# Side-chain edits at an antibody interface with a bacterial NUDIX protein

The surface covered by the antibody lay across two helices and the adjoining loops and strands of a bacterial NUDIX domain-containing protein. It was rich in acidic side chains, interspersed with basic and hydrophobic ones. All structures and effects on binding described here were inferred by computation, not observed experimentally.

Target sequence: MDCTFKTDEGKFNFRVGALIKDYENGGRGRILMVRNPAERPNVWYSVGGRVQYGETLEEAVLRELKEETGFTCEVERLCALHENFFTANDGTPYHEISGYFLVKMTDELRAIQTGHLTTGGPNGEYLEWIDLNDLEGKTIFPNFFTTVDFSKETGILHFIKHGNDTELRAK

Starting antibody Fv: VH: EVQLQESGPGLVKPSETLSLTCTVSGDLFGNVYWNWIRQPPGRALEWMGYILGLDITKYSLSLRSRITISRDTSKNQYSLRLSSVTAADTAMYYCALWLVGRLEYYYWGQGTTVTVSS VL: DIVLTQSPSSLSASVGDRVTITCRASESITYFGLTDLHWFQQKPGKAPKLLIYLVSNLQSGVPSRFSGSGSGTDFTLTISSLQPEDFATYYCQQKHDGLFTFGQGTKLEIK

Computed backbone of the complex, before any changes:
């Protein structure tokens, strides 16, 4: 059972996401993202999903990584906490909390090719490598995957997003 | 339907190189380990190594100084080379594709026996 | 290096018996509830066949009398009511740090 509930004012979600970053591509590196071209053709989002009742955050992100990449993965650490206040396409207000994990890079993950279908048949979700030197025309969620080098951080960064405004809070 | 067939010489002389090819037919979905596995007569299965997409390889520690696995994507084939063979390398050799994801699919070849003998 | 040790190495049992085969890893291979541990059946002269993947998931087409369990270092394969066609050798297999290893096998003979 997903950790979600409704109120008269909107909906709450608790999610996890995976930062899968490969520095071997040179420059700023590349990140492995998910896109559903049939539903959201211009948005790339993290591997991840809702936390289920009874899971730790690590268990949830590892389950989502297995489901979406096919590989059993390891995480290095929880690297970001994200509070996201947005309105869905159907007008529903959302209050979403997400934990983001830095994923230990492996040869298996590096072997994934852009355009690999992960779920839902030909109208489903695809894994795509995004070159951090070539972001023009792409919407990346969460945006701090592209602006923060988490290899230079040792703590958990706290981000708060209201609509299009994202703010990094002091510790 | 995915099918695999091993091919190569059944007899190899000591100190020479064992060379096998696996021919794959059928469509694959998902992420795939392209494996070689062997089984000496009357003994346990031994994983030798795999190749992944983009020709990334991983080999068992006991064999990594002597083994090379390579792919020819134009022919839908992958190959095993094992150098400096001895009688201990006499075994049944299998190619195997392991598709991983929400469900696991394992496809094995029939196996081919290689004898290392003078 | 992960070493998988199966017990027993061989056994004889009668049709209808409940059979349990164990696989012990030299160190824990469970990572936050996920374990790359699988069970294979191999009949003489044939390639192995996957029975159970990720500890406890029954592969399609495998009879429900087969089941798997365990975590950490200790894993079991159970056949709830042995059938004549279950004569075979059984292997556990794991992946850790990108490397696969097999257990030494358990030969099951039907009396």

Binder residues carry the prefix HC (heavy chain) or LC (light chain) and are numbered sequentially along each chain; unprefixed residues belong to the target. Initially, HC Asn31 and HC Tyr33 rested against Phe71, CDR-H2 covered the helix bearing Asp107 and Ala111, and CDR-L1 lay over Leu62. Each trial was made on, and compared with, the best design so far, termed the template.

## Trial 1

HC Ile56Arg, in CDR-H2, improved predicted binding. The isoleucine had packed against Asp107, Arg110 and Ala111. Arginine preserved this packing and added salt bridges to Glu24 and Asp107, which apparently outweighed its proximity to the positive Arg30 and Arg110. The variant became the template.

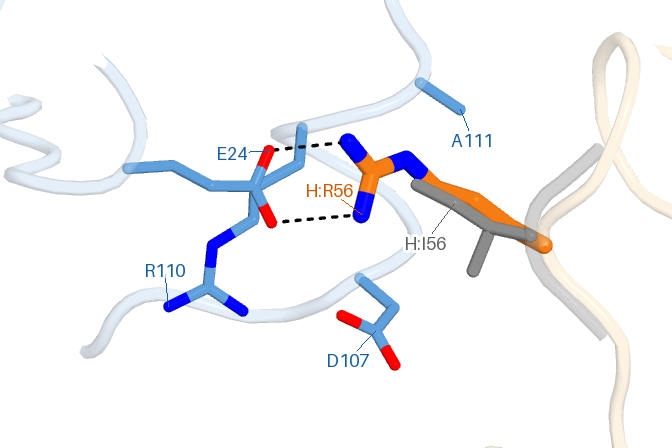
HC Ile56Arg is shown with Glu24, Asp107, Arg110 and Ala111, with the old side chain gray, the new one orange and target residues blue. The close-ups each come from a single predicted structure, whose polar contacts are dashed; the text follows the consensus of the predictions, so the two can differ.

## Trial 2

With HC Asn31Met and HC Tyr50His, predicted binding was greatly reduced. In CDR-H1, methionine touched Phe71, Ala111, Ile112 and His116 but surrendered the asparagine's hydrogen bond to the Thr69 backbone. In CDR-H2, histidine lost the tyrosine's marginal contact with Glu108, and HC Tyr33 also stopped packing on that residue. Wider hydrophobic contact evidently did not compensate, although neither edit could be blamed alone.

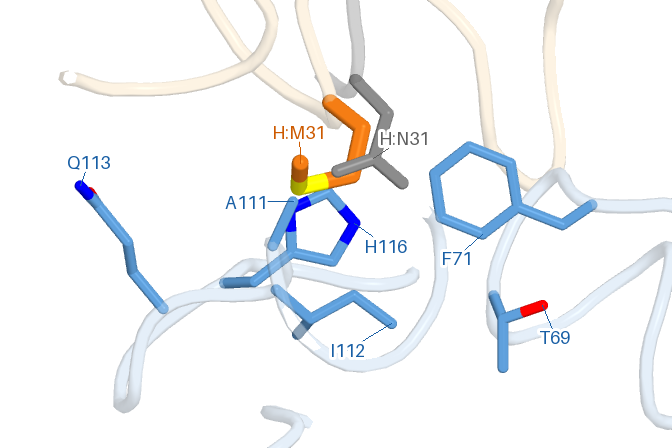
HC Asn31Met is shown with Thr69, Phe71, Ala111, Ile112, Gln113 and His116.

## Trial 3

The pair HC Gly53Pro and LC Gly98Ser was superior by the score. Neither glycine had made a steady target contact. The proline packed on Ala111 and may have stiffened CDR-H2, while the serine, in CDR-L3, hydrogen-bonded to Glu108. Either could have supplied the gain, and both were carried forward.

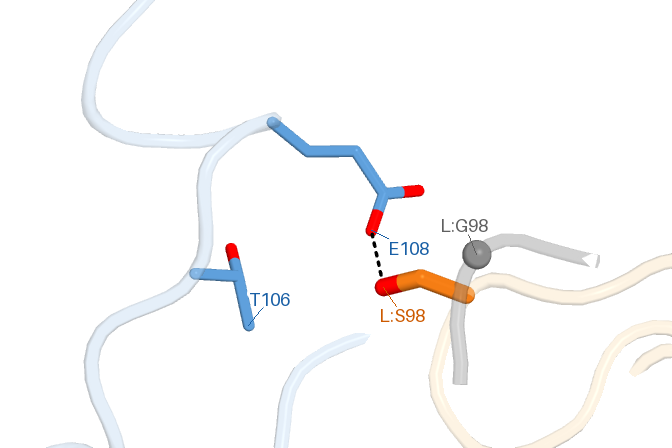
LC Gly98Ser is shown with Thr106 and Glu108.

## Trial 4

HC Leu52Asp together with LC Leu54Asp sharply reduced predicted binding. HC Leu52 had packed on Glu108 and Ala111, whereas aspartate only grazed Ala111 and brought negative charge to an acidic helix. In CDR-L2, the other aspartate turned faint contacts into a salt bridge with Lys66. However, the pose shifted, breaking the hydrogen bonds from HC Asn31 to Thr69 and from HC Tyr33 to Glu108. The template was retained.

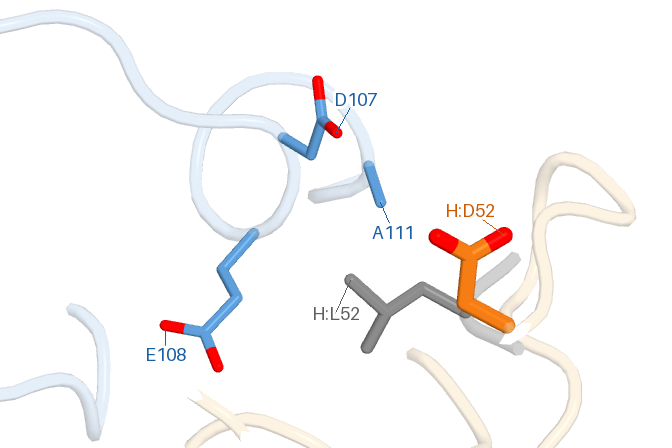
HC Leu52Asp is shown with Asp107, Glu108 and Ala111.

## Trial 5

A variant combining HC Arg56Tyr, LC Tyr31Leu and LC Leu34Tyr was far inferior by the score. HC Tyr56 kept the arginine's packing but lost both salt bridges. In CDR-L1, LC Leu31 gave up packing on Leu62 and a hydrogen bond to the Val75 backbone, while LC Tyr34 exchanged Thr72 for Leu62, Arg63 and Lys66. Given trial 1, the lost salt bridges probably contributed.

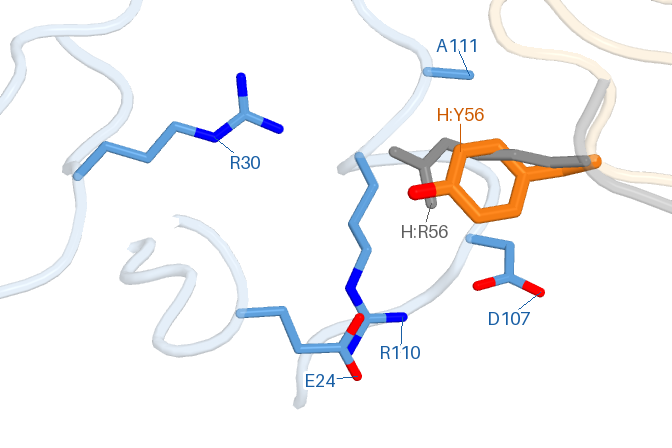
HC Arg56Tyr is shown with Glu24, Arg30, Asp107, Arg110 and Ala111.

## Trial 6

Predicted binding was improved by HC Phe29Asn, HC Glu104Tyr and LC Ser98Tyr. In CDR-H1, asparagine hydrogen-bonded to the Leu117 backbone, where phenylalanine had made no lasting contact. LC Tyr98 replaced the serine's hydrogen bond with packing on Thr106 and Glu108. In CDR-H3, HC Tyr104 forfeited a salt bridge to Lys66 and only brushed the target.

Nearby, the HC Gly30 backbone gained a hydrogen bond to His116, and HC Arg102 gained a backbone hydrogen bond with Glu67 and a salt bridge with Glu68. The benefit may therefore have been partly indirect. All three edits entered the template.

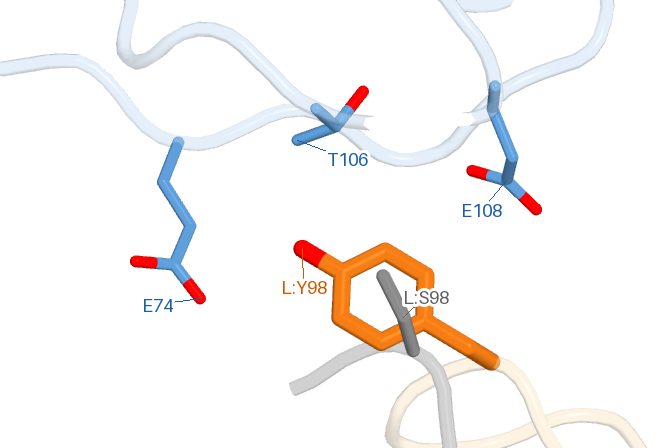
LC Ser98Tyr is shown with Glu74, Thr106 and Glu108.

## Trial 7

LC Phe32Tyr with LC Tyr98Asn left predicted binding much reduced. The CDR-L1 phenylalanine had lain on Glu58, Glu59 and Leu62; in a shifted pose, tyrosine traded Glu58 for Arg63. LC Asn98 left Thr106 and Glu108 for Phe71 and the Thr72 backbone. HC Tyr33 lost Glu108 and HC Arg56 lost Glu24, suggesting that light-chain edits could unseat distant heavy-chain contacts.

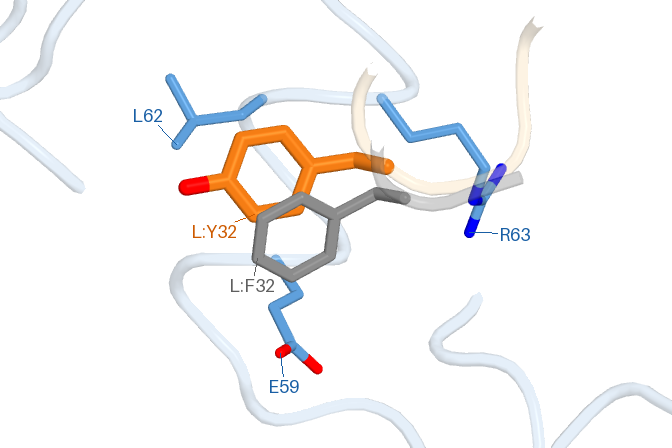
LC Phe32Tyr is shown with Glu59, Leu62 and Arg63, with the old binder laid onto the new pose.

## Trial 8

The combination of HC Leu52Ile, LC Phe32Tyr and LC Asp36Ile was markedly inferior by the score. The complex could not be modelled reliably, so only the former contacts were informative. HC Leu52 and LC Phe32 had each packed against a helix, and LC Asp36, in CDR-L1, had formed a salt bridge with Lys66 and a hydrogen bond with Thr72. Isoleucine could provide neither polar interaction, which was one plausible cause.

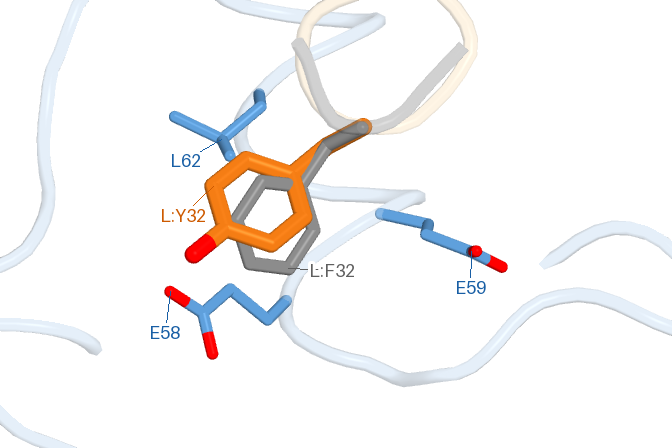
LC Phe32Tyr is shown with Glu58, Glu59 and Leu62, with the variant laid onto the template's pose.

## Trial 9

HC Gly30Ser and HC Asn31Asp greatly reduced predicted binding. No dependable pose emerged. Both original residues had hydrogen-bonded to His116 through their backbones, and the asparagine had also engaged Thr69 and Phe71. Serine may have restricted a loop conformation open to glycine, while aspartate lacked the amide's hydrogen-bond donor.

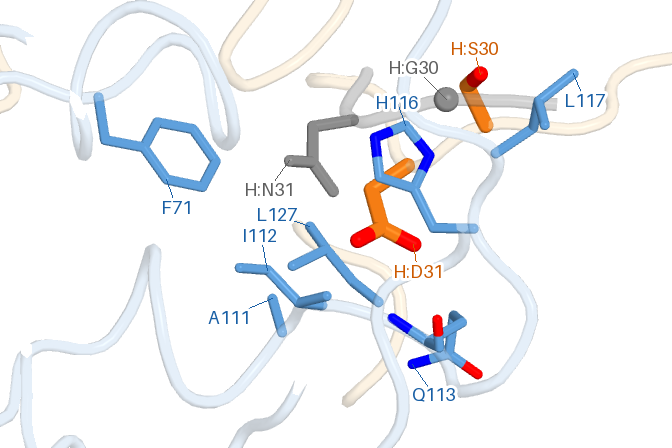
HC Asn31Asp and HC Gly30Ser are shown with Phe71, Ala111, Ile112, Gln113, His116, Leu117 and Leu127, with the variant laid onto the template's pose.

## Trial 10

Introducing HC Gly30Ser, HC Tyr33Leu and LC Tyr98Trp gave a design far inferior by the score. Its placement on the target was uncertain. Besides altering the glycine beside His116, the edits removed both tyrosines that had packed on Glu108. Leucine could not reproduce the hydrogen bond made by HC Tyr33, and tryptophan may have been too bulky, but these effects could not be separated.

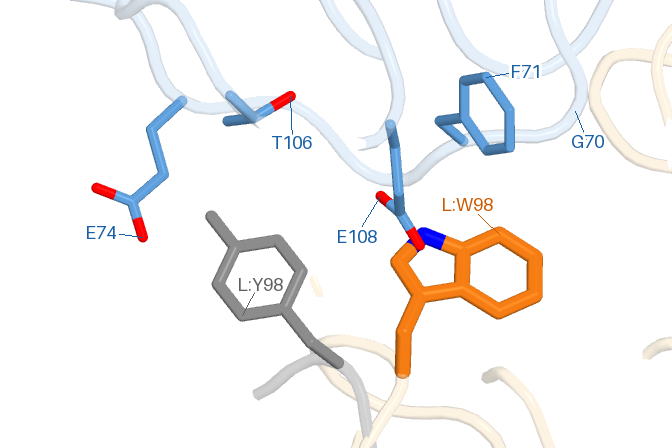
LC Tyr98Trp is shown with Gly70, Phe71, Glu74, Thr106 and Glu108, with the variant laid onto the template's pose.

## Trial 11

After LC Tyr31His, LC Asp36Asn and LC Tyr98Ile, predicted binding was substantially reduced. Histidine made only glancing contacts where tyrosine had packed on Thr72 and Glu74. Asparagine kept hydrogen bonds to Lys66 and Thr72 but lost the charge pairing, and isoleucine made no steady contact. New interactions of HC Lys58 with Asp107 and HC Tyr104 with Lys66 apparently did not offset these losses.

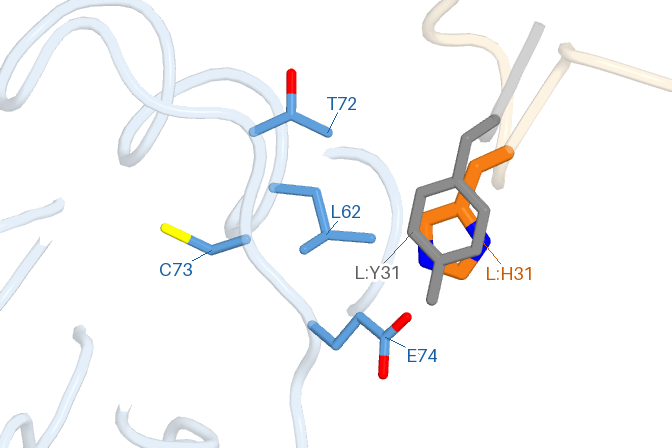
LC Tyr31His is shown with Leu62, Thr72, Cys73 and Glu74.

## Trial 12

HC Tyr50Arg alone greatly reduced predicted binding. The tyrosine had scarcely reached Glu108, and although arginine might have paired with that carboxylate, no credible pose was obtained. Target contacts did not explain so large an effect.

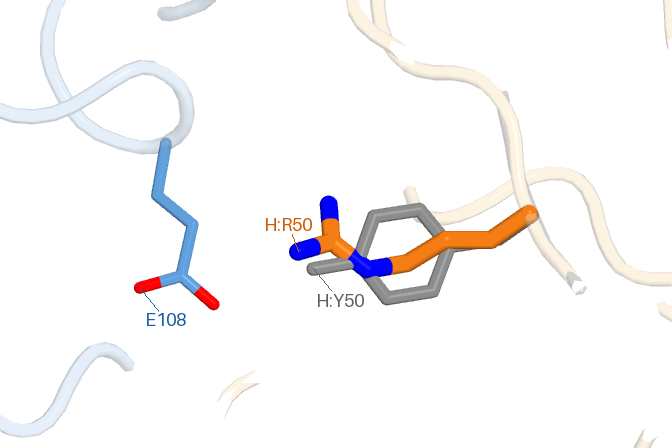
HC Tyr50Arg is shown with Glu108, with the variant laid onto the template's pose.

## Trial 13

The single edit HC Tyr50Asn was far inferior by the score. The binding mode was again unresolved. Since a small neutral residue fared poorly too, charge alone could not account for the position's sensitivity. The tyrosine may have supported neighbouring loops within the antibody, a role consistent with the histidine variant of trial 2.

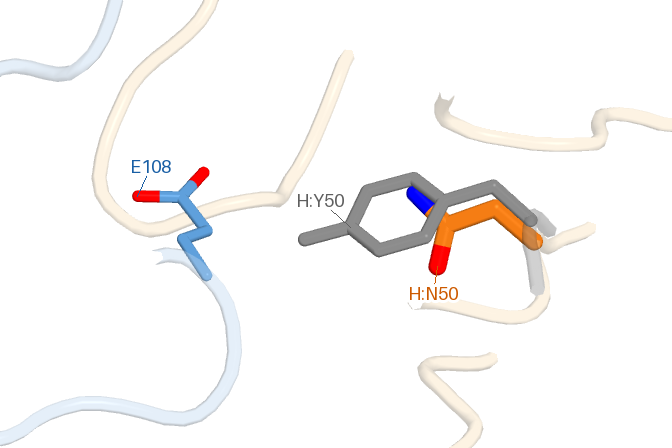
HC Tyr50Asn is shown with Glu108, with the variant laid onto the template's pose.

## Trial 14

HC Gly30Glu, HC Val100Ser and LC Tyr31Val together reduced predicted binding by a wide margin. HC Glu30 lost the backbone hydrogen bond to His116 and only grazed Gln113. In CDR-H3, HC Ser100 exchanged packing on Gly70 for a backbone hydrogen bond to Lys66, and LC Val31 lost steady target contact. HC Asn31 also moved from Thr69 and Phe71 to Ile112 and Gln113, suggesting a displaced CDR-H1.

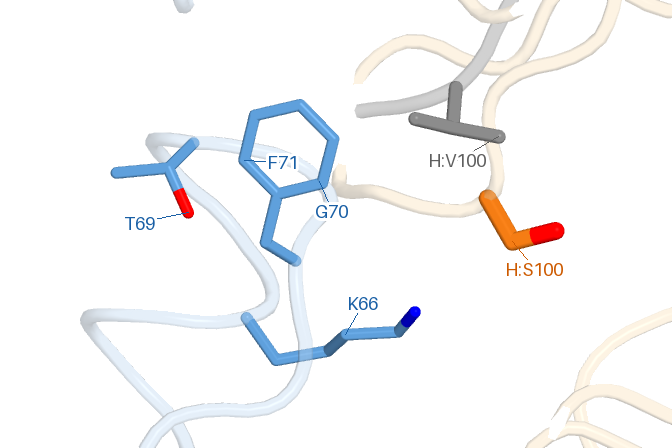
HC Val100Ser is shown with Lys66, Thr69, Gly70 and Phe71.

## The final design and the preferences of the target

The design from trial 6 was the best overall, with a confidently modelled interface and predicted binding far superior to that of the starting antibody. It carried HC Phe29Asn, HC Gly53Pro, HC Ile56Arg, HC Glu104Tyr and LC Gly98Tyr.

Final sequence: VH: EVQLQESGPGLVKPSETLSLTCTVSGDLNGNVYWNWIRQPPGRALEWMGYILPLDRTKYSLSLRSRITISRDTSKNQYSLRLSSVTAADTAMYYCALWLVGRLYYYYWGQGTTVTVSS VL: DIVLTQSPSSLSASVGDRVTITCRASESITYFGLTDLHWFQQKPGKAPKLLIYLVSNLQSGVPSRFSGSGSGTDFTLTISSLQPEDFATYYCQQKHDYLFTFGQGTKLEIK

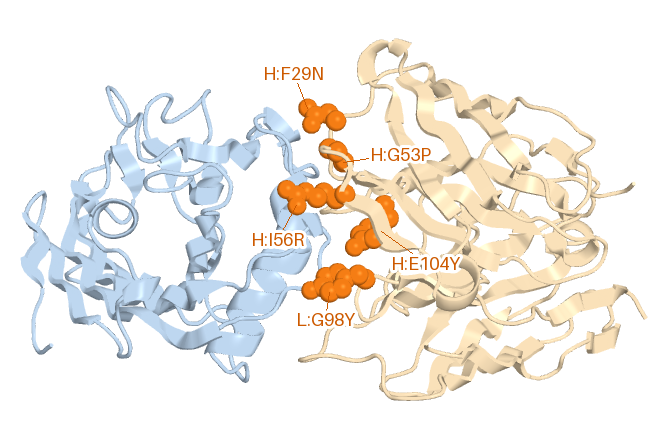
The whole final complex is shown with the target pale blue, the binder pale orange and side chains differing from the start as orange spheres.

The predictions favored complementary charges: HC Arg56 against Glu24 and Asp107, HC Arg102 against Glu67 and Glu68, LC Lys95 against Glu108, and LC Asp36 against Lys66. They favored aromatic packing by HC Tyr33 on Phe71 and Glu108, LC Tyr98 on Thr106 and Glu108, LC Tyr31 on Thr72 and Glu74, and LC Phe32 on Leu62. Nonpolar HC Leu52 and HC Pro53 suited Ala111, while HC Asn29, HC Gly30 and HC Asn31 supplied hydrogen bonds to Leu117, His116 and Thr69.

Only the preferences for arginine at HC 56 and tyrosine at HC 50 rested on single edits; the others were inferred from combinations or modelled contacts. With that limit, the predictions argued against replacing HC Tyr50 despite its slight contact, adding a side chain at HC 30, placing acid at HC 31 or HC 52, neutralizing LC Asp36, or exchanging the interface tyrosines for smaller residues.